Binder edits against a cyanobacterial HEAT repeat protein

The target was a HEAT repeat domain-containing protein from Cyanobacteriota.

Target sequence: MSFLHLDEYLNKEFSPDNWSDSAVIYALELVQKLTPADWDELKSCWRERPQEWQYRCAEIISDGDSQQAIPLLLEMLETPDDELTLTAADSLRSIEAAKQNLYLNPDVLKRLQVLSQSSSIAQIIVNELLKKLPVRL

Starting binder: MLSDAERRRAKRRADLADTALRALEAGDASVYVALTRPLDGLYFRILQPFYYALTPSSTLEEVKAYLRRVRQ

Predicted starting complex, target first:
């Protein structure tokens, strides 16, 4: 029920401005209503969704249950899509609970450090995330 | 009145703006370039609000003023 509604909503046509300014708010509300079964469906299907859906998903799940969102965001960090990786990193950075018991494997850490060199904004996002982790750089 | 979701979203943007502003105040000109121009080969959805408000014709002081407003 809630998964199907969120899945359809993330596929809708939105301009970047419309999504960023208003449409995203409803998606954040839908994320709040996801059950554990809905989260299982998200985790099983997100790789097969269009890239724009994936970017929206990575952005909004930061508002959901952190126990469910953090493992999913960690999976998204492993994607070869730089924009998805940075979106997931920004979402992890924004989750207060992420600074507890969050571990990044060495390959992900290496990739984040490389991405941080690509622009000053990527560096800001990556550095702020890494400050929240117990893992040494 | 802002909902809880709207407040968390605004805080998320404000934190990023504060970090960017502090880097600019410390003299990091590369942050100015990153905020006013699309990156070569990369367009980050998370920067969309900044790209909408800031352009290559924005002065450094205009960028700082915008970031101060977002931070609030």
């Amino acid at each position: 029920m809630s998964f199907l509604h969120l899945d359809e909503y993330l596929n809708k046509e939105f301009s970047p401005d419309n999504w960023s300014d208003s449409a995203v708010i409803y998606a954040l509300e839908l994320v709040q209503k996801l059950t554990p079964a809905d989260w299982d469906e998200l985790k099983s299907c997100w790789r097969e969704r269009p890239q724009e859906w994936q970017y929206r998903c990575a952005e909004i799940i930061s508002d959901g249950d952190s126990q469910q969102a953090i493992p999913l965001l960690l999976e998204m960090l492993e994607t070869p899509d730089d924009e998805l990786t940075l979106t997931a990193a920004d979402s992890l950075r924004s989750i207060e609970a992420a600074k507890q018991n969050l571990y990044l494997n060495p390959d992900v850490l290496k990739r984040l450090q490389v991405l941080s060199q690509s622009s000053s904004i990527a560096q800001i996002i990556v550095n702020e995330l890494l400050k929240k982790l117990p893992v040494r750089l | 009145m802002l909902s809880d979701a709207e407040r968390r979203r605004a805080k998320r943007r404000a934190d990023l703006a504060d970090t960017a502003l502090r880097a600019l105040e410390a003299g990091d000109a590369s942050v100015y370039v990153a905020l006013t121009r699309p990156l070569d080969g990369l367009y980050f959805r998370i920067l969309q609000p900044f790209y909408y408000a800031l352009t290559p014709s924005s002065t450094l002081e205009e960028v700082k003023a915008y970031l101060r407003r977002v931070r609030q």

All structures and binding effects here were computed, not measured, and may be mistaken.

The first candidate carried R8K/R9S/T19N, all in helix 1, and the predicted effect was negative. Binder R8 had formed a salt bridge with target D63, R9 had paired with target E59 while lying across V24, I25 and L28, and T19 had rested on target I124 and E128. The candidate could not be placed reliably. Serine probably lacked the reach of R9, though any of the edits could have contributed.

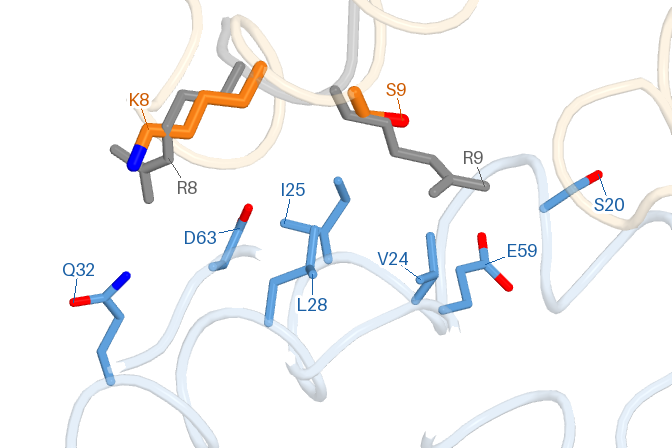
R9S and R8K, with old side chains in gray, new ones in orange, and target residues including V24, L28, E59 and D63 in blue. Dashes in these pictures mark polar contacts in a single prediction; a bond that most other predictions lack is treated as absent in the text.

R9T/I46Y also had a negative predicted effect. The short threonine only grazed target I25 and L28, giving up the E59 salt bridge and a hydrogen bond to the S20 backbone. In helix 3, binder Y46 kept isoleucine's contacts with target D90 and I125 and added T87, so position 9 seemed the likelier cause.

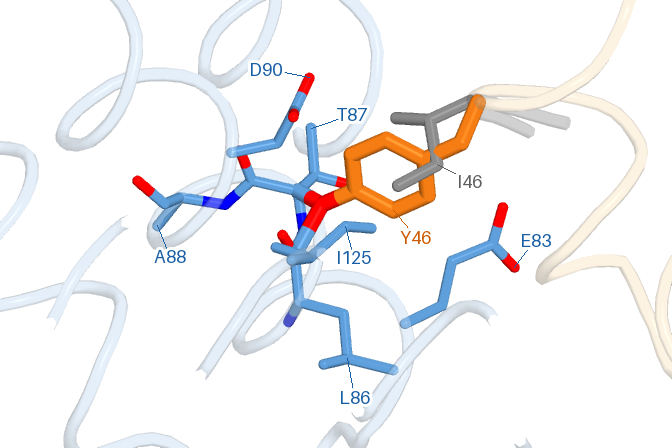
I46Y beside target L86, T87, D90 and I125.

For A20W/D28L, the predicted effect was strongly negative. Binder A20 in helix 1 had only brushed target I124, as the loop residue D28 had target S120. No dependable complex emerged, and such faint contacts did not explain so large a drop.

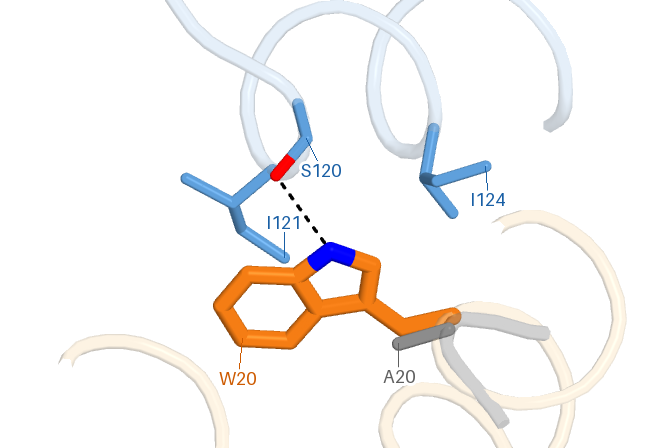
A20W near target S120, I121 and I124.

F44N, in helix 3, was predicted to be neutral. Phenylalanine had leaned on target L86, whereas asparagine found no lasting partner, suggesting that this hydrophobic contact contributed little.

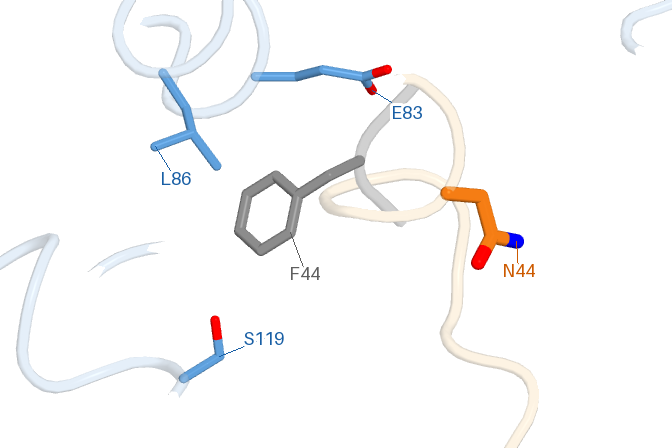
F44N with target E83, L86 and S119.

The predicted effect of R12Q/Y52W was negative. From helix 1, binder R12 had formed a salt bridge with target D90 and hydrogen bonds to S62, S91 and the E59 backbone. Glutamine, shorter and uncharged, only hydrogen-bonded to target D90 and touched S94. In helix 3, tryptophan loosened tyrosine's contact with target D17. Either loss could have mattered.

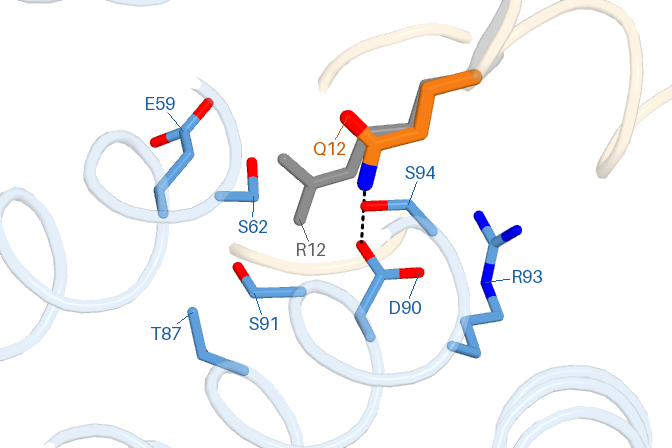
R12Q among target E59, S62, D90, S91 and S94.

R8Y/V31S/I46K gave a strongly negative predicted effect, with no trustworthy binding arrangement. The edits removed the charge facing target D63, a helix 2 valine resting on target S120, and the isoleucine against target D90 and I125. Lysine might have paired with D90, but burying its charge near I125 could have been costly.

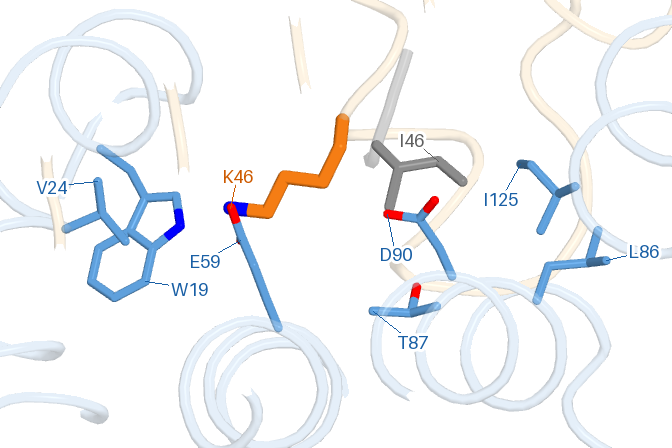
I46K laid onto the earlier design's pose, near target E59, L86, D90 and I125.

With S30D, in helix 2, the predicted effect was neutral. Serine's hydrogen bond to target S120 gave way to a glancing touch, so that bond appeared dispensable.

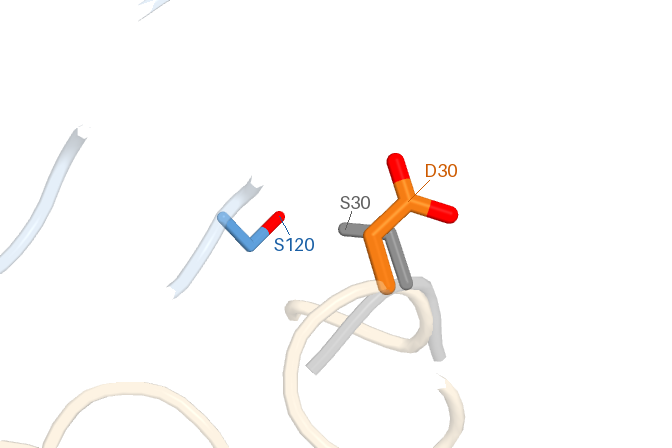
S30D next to target S120.

T19I/L39E/L47N likewise came out neutral in the prediction. Binder I19 settled against the hydrophobic target residues I121 and I124, while N47 in helix 3 kept little of leucine's contact with I121. In the loop, E39 lost a faint contact with target S119. Gains and losses may have cancelled.

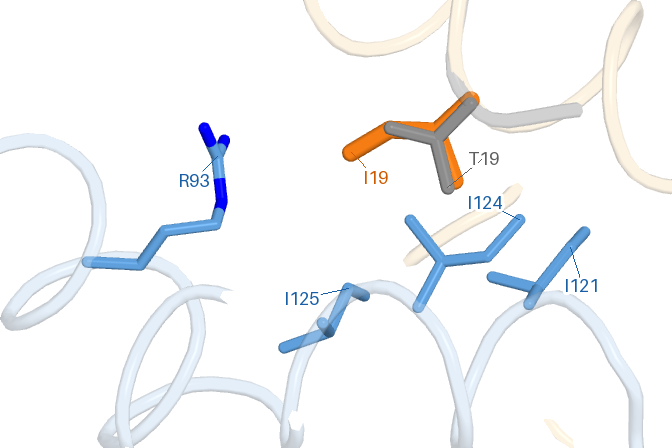
T19I, with the old binder laid onto the new pose, beside target R93, I121, I124 and I125.

The prediction for R13A/P49V was strongly negative. Binder R13 in helix 1 had hydrogen-bonded to target S20, which P49 in helix 3 had skimmed. The candidate had no reliable placement, leaving open whether the lost bond or a change in helix shape was responsible.

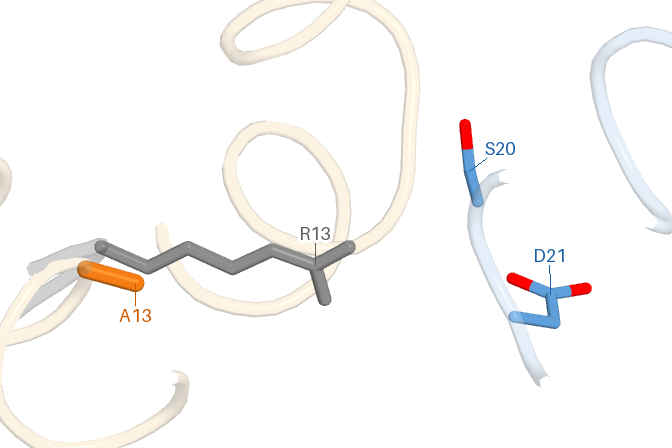
R13A near target S20 and D21.

D40R/Y43H, both in the loop before helix 3, had a positive predicted effect and became the working design. Position 40 had no lasting target contact before or after, and either ring at 43 only grazed target E83. The gains lay elsewhere: binder T19 hydrogen-bonded to target R93, binder R22 paired with target E128, and binder D28 hydrogen-bonded to target S120. Binder R12 also no longer sat near the like charge of target R93. The edits apparently acted indirectly, perhaps because a more positive loop suited this acidic target.

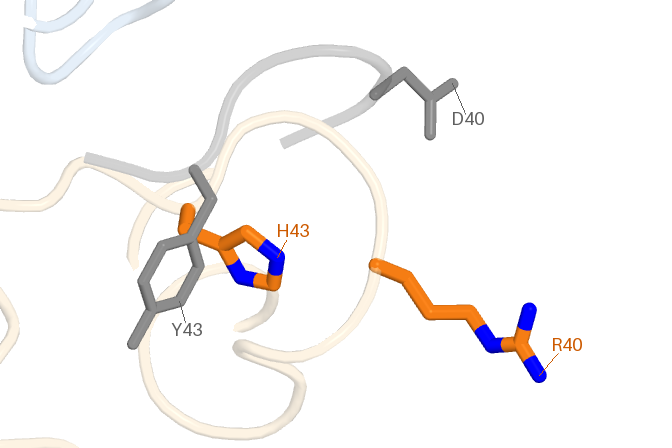
Y43H and D40R, with no target residue close enough to draw.

Against this new working design, R9H/Q48Y was negative in the prediction. Histidine still covered target V24, I25 and L28 but lost the hydrogen bond to the S20 backbone. In helix 3, tyrosine lay on target P16 as glutamine had. The recently gained bonds from binder T19, R22 and D28 also disappeared. Packing alone may have been insufficient at position 9.

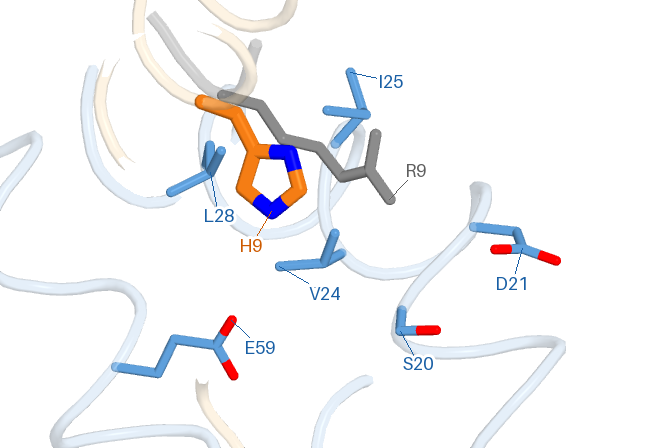
R9H among target S20, V24, I25, L28 and E59.

L42R/R45E/L47K produced a strongly negative predicted effect. Binder L42 in the loop had rested on target E83, R45 in helix 3 had paired with target E52 and lain against Y55 and E83, and L47 had brushed target I121. No convincing complex was found. Glutamate at 45 would plausibly be repelled by these acidic neighbors, although it was not tested alone.

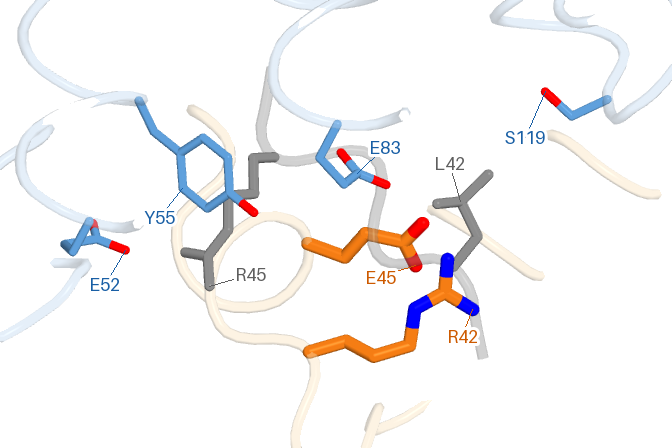
R45E and L42R laid onto the earlier design's pose, with target E52, Y55, E83 and S119.

For H43Y the predicted effect was positive, and the edit was kept. Both rings barely reached target E83, so the contacts offered no explanation. Restoring tyrosine left D40R as the working design's only difference from the start, which assigned the earlier gain to that edit.

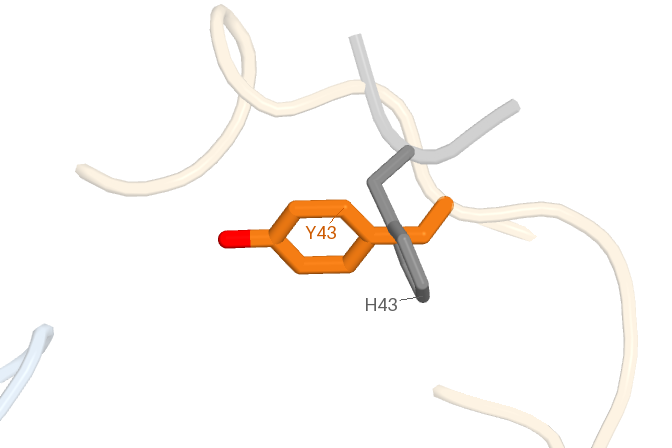
H43Y, with no target residue near enough to show.

K11R, in helix 1, had a strongly negative predicted effect. Neither side chain held a steady contact with the target, yet the binder shifted. Its T19 and R22 lost their bonds to target R93 and E128, and its R12 again approached the positive R93. Those changes could account for the drop, but why so conservative an edit moved the binder was unclear.

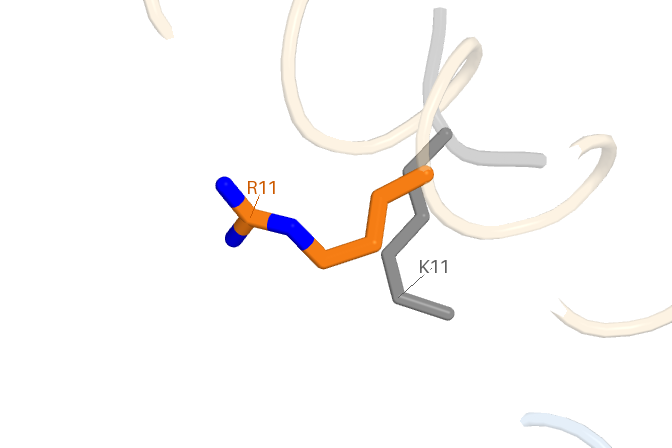
K11R, with no target residue within drawing range.

The predicted effect of A20V/P38K/Y52S was positive, and all three edits entered the working design. Binder S52 exchanged tyrosine's packing on target D17 for a hydrogen bond to D21, a natural pairing of hydroxyl and carboxylate. Binder V20, like alanine, only skimmed target I121. In the loop, K38 had no steady partner, nor had proline, though the added charge may have complemented the target. The individual contributions were not separated.

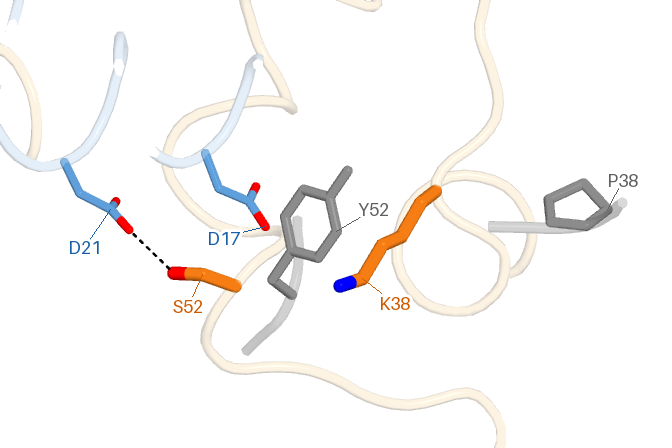
Y52S and P38K, with target D17 and D21.

R8Y/D28T/S52R was predicted to have a strongly negative effect. In the working design, R8 had paired with target D63 and touched Q32, D28 had hydrogen-bonded to both the backbone and side chain of target S120, and S52 had bonded to target D21. The candidate could not be positioned with confidence, possibly because widely separated anchors were disturbed together.

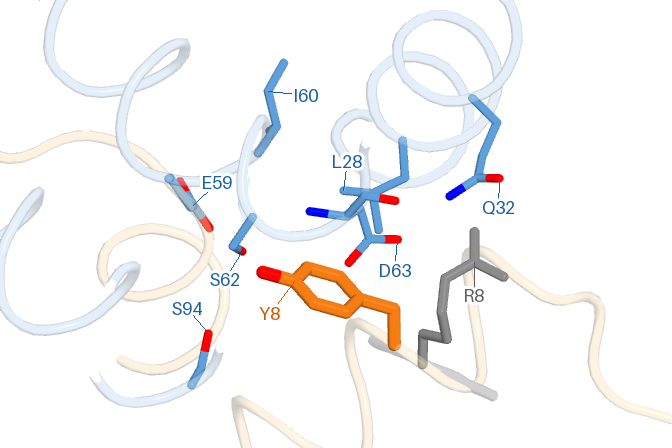
R8Y laid onto the earlier design's pose, near target L28, Q32, S62 and D63.

With R8N/D28N, the prediction was again strongly negative. Binder N8 hydrogen-bonded to target D63 but could not form a salt bridge, and binder N28 held the side chain of target S120 but released its backbone. The bond from binder T19 to target R93 also went. Neutral amides seemed poor substitutes for at least one of these charged groups.

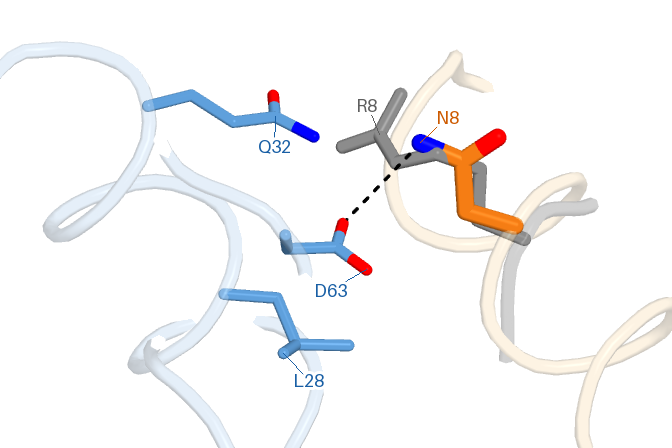
R8N beside target L28, Q32 and D63.

R8H/R12Q/I46N had a neutral predicted effect and was not carried forward. Binder H8 replaced its salt bridge with hydrogen bonds to target S62 and D63. Binder Q12 kept bonds to target S62 and the E59 backbone but lost D90 and S91, while N46 hydrogen-bonded to target D90 and stayed against I121. The new polar contacts may have compensated for the missing arginines.

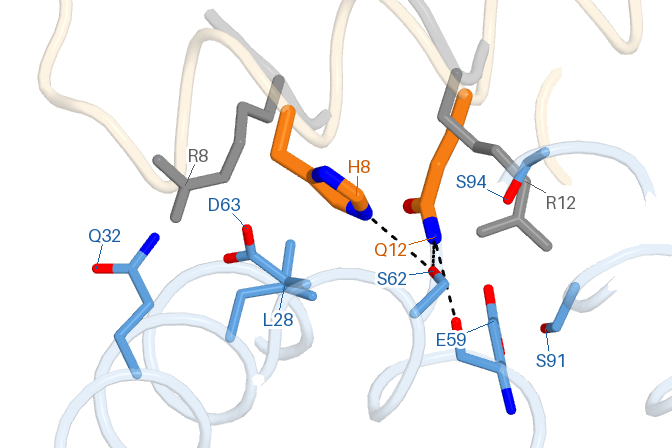
R12Q and R8H among target L28, E59, S62, D63 and S91.

The best design overall carried A20V/P38K/D40R/Y52S. Its predicted effect relative to the start was strongly positive, and its interface was modelled with confidence.

Final binder: MLSDAERRRAKRRADLADTVLRALEAGDASVYVALTRKLRGLYFRILQPFYSALTPSSTLEEVKAYLRRVRQ

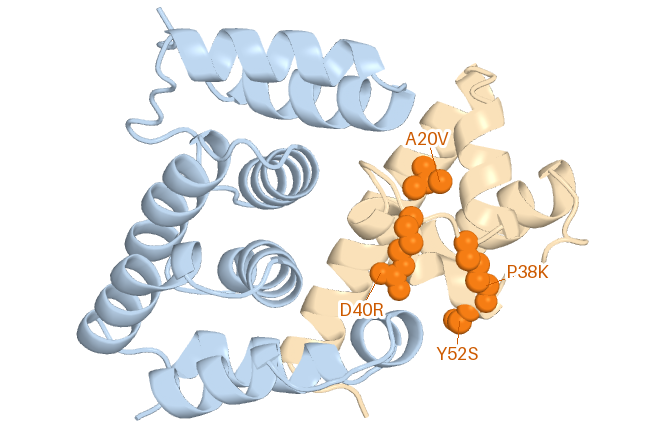
The whole final complex, with the target in pale blue, the binder in pale orange, and side chains that differ from the start as orange spheres.

The predictions favored a binder whose helix 1 met the target's acidic residues with arginines: R8 at target D63, R9 at E59, R12 at D90 and R22 at E128. Position 9 appeared to need both length for packing and a tip able to hydrogen-bond, since every candidate that replaced it fell back. Positions 8 and 12 tolerated histidine and glutamine when accompanied by N46. Around target S120, I121, I124 and I125, the favored binder offered aspartate at 28 for hydrogen bonds and hydrophobic side chains at 31, 46 and 47, with its T19 bonded to target R93. Helix 3 presented arginine at 45 to target E52 and E83, and a small hydroxyl at 52 to target D21. The preceding loop did best with arginine at 40 and tyrosine at 43.

The predictions argued against replacing binder R9, R13 or D28, reversing the charge at 45, putting tyrosine at 8, or putting lysine at 46 or 47, although each of these warnings came from combined edits. They also favored keeping lysine over arginine at 11, even though that position made no steady contact with the target.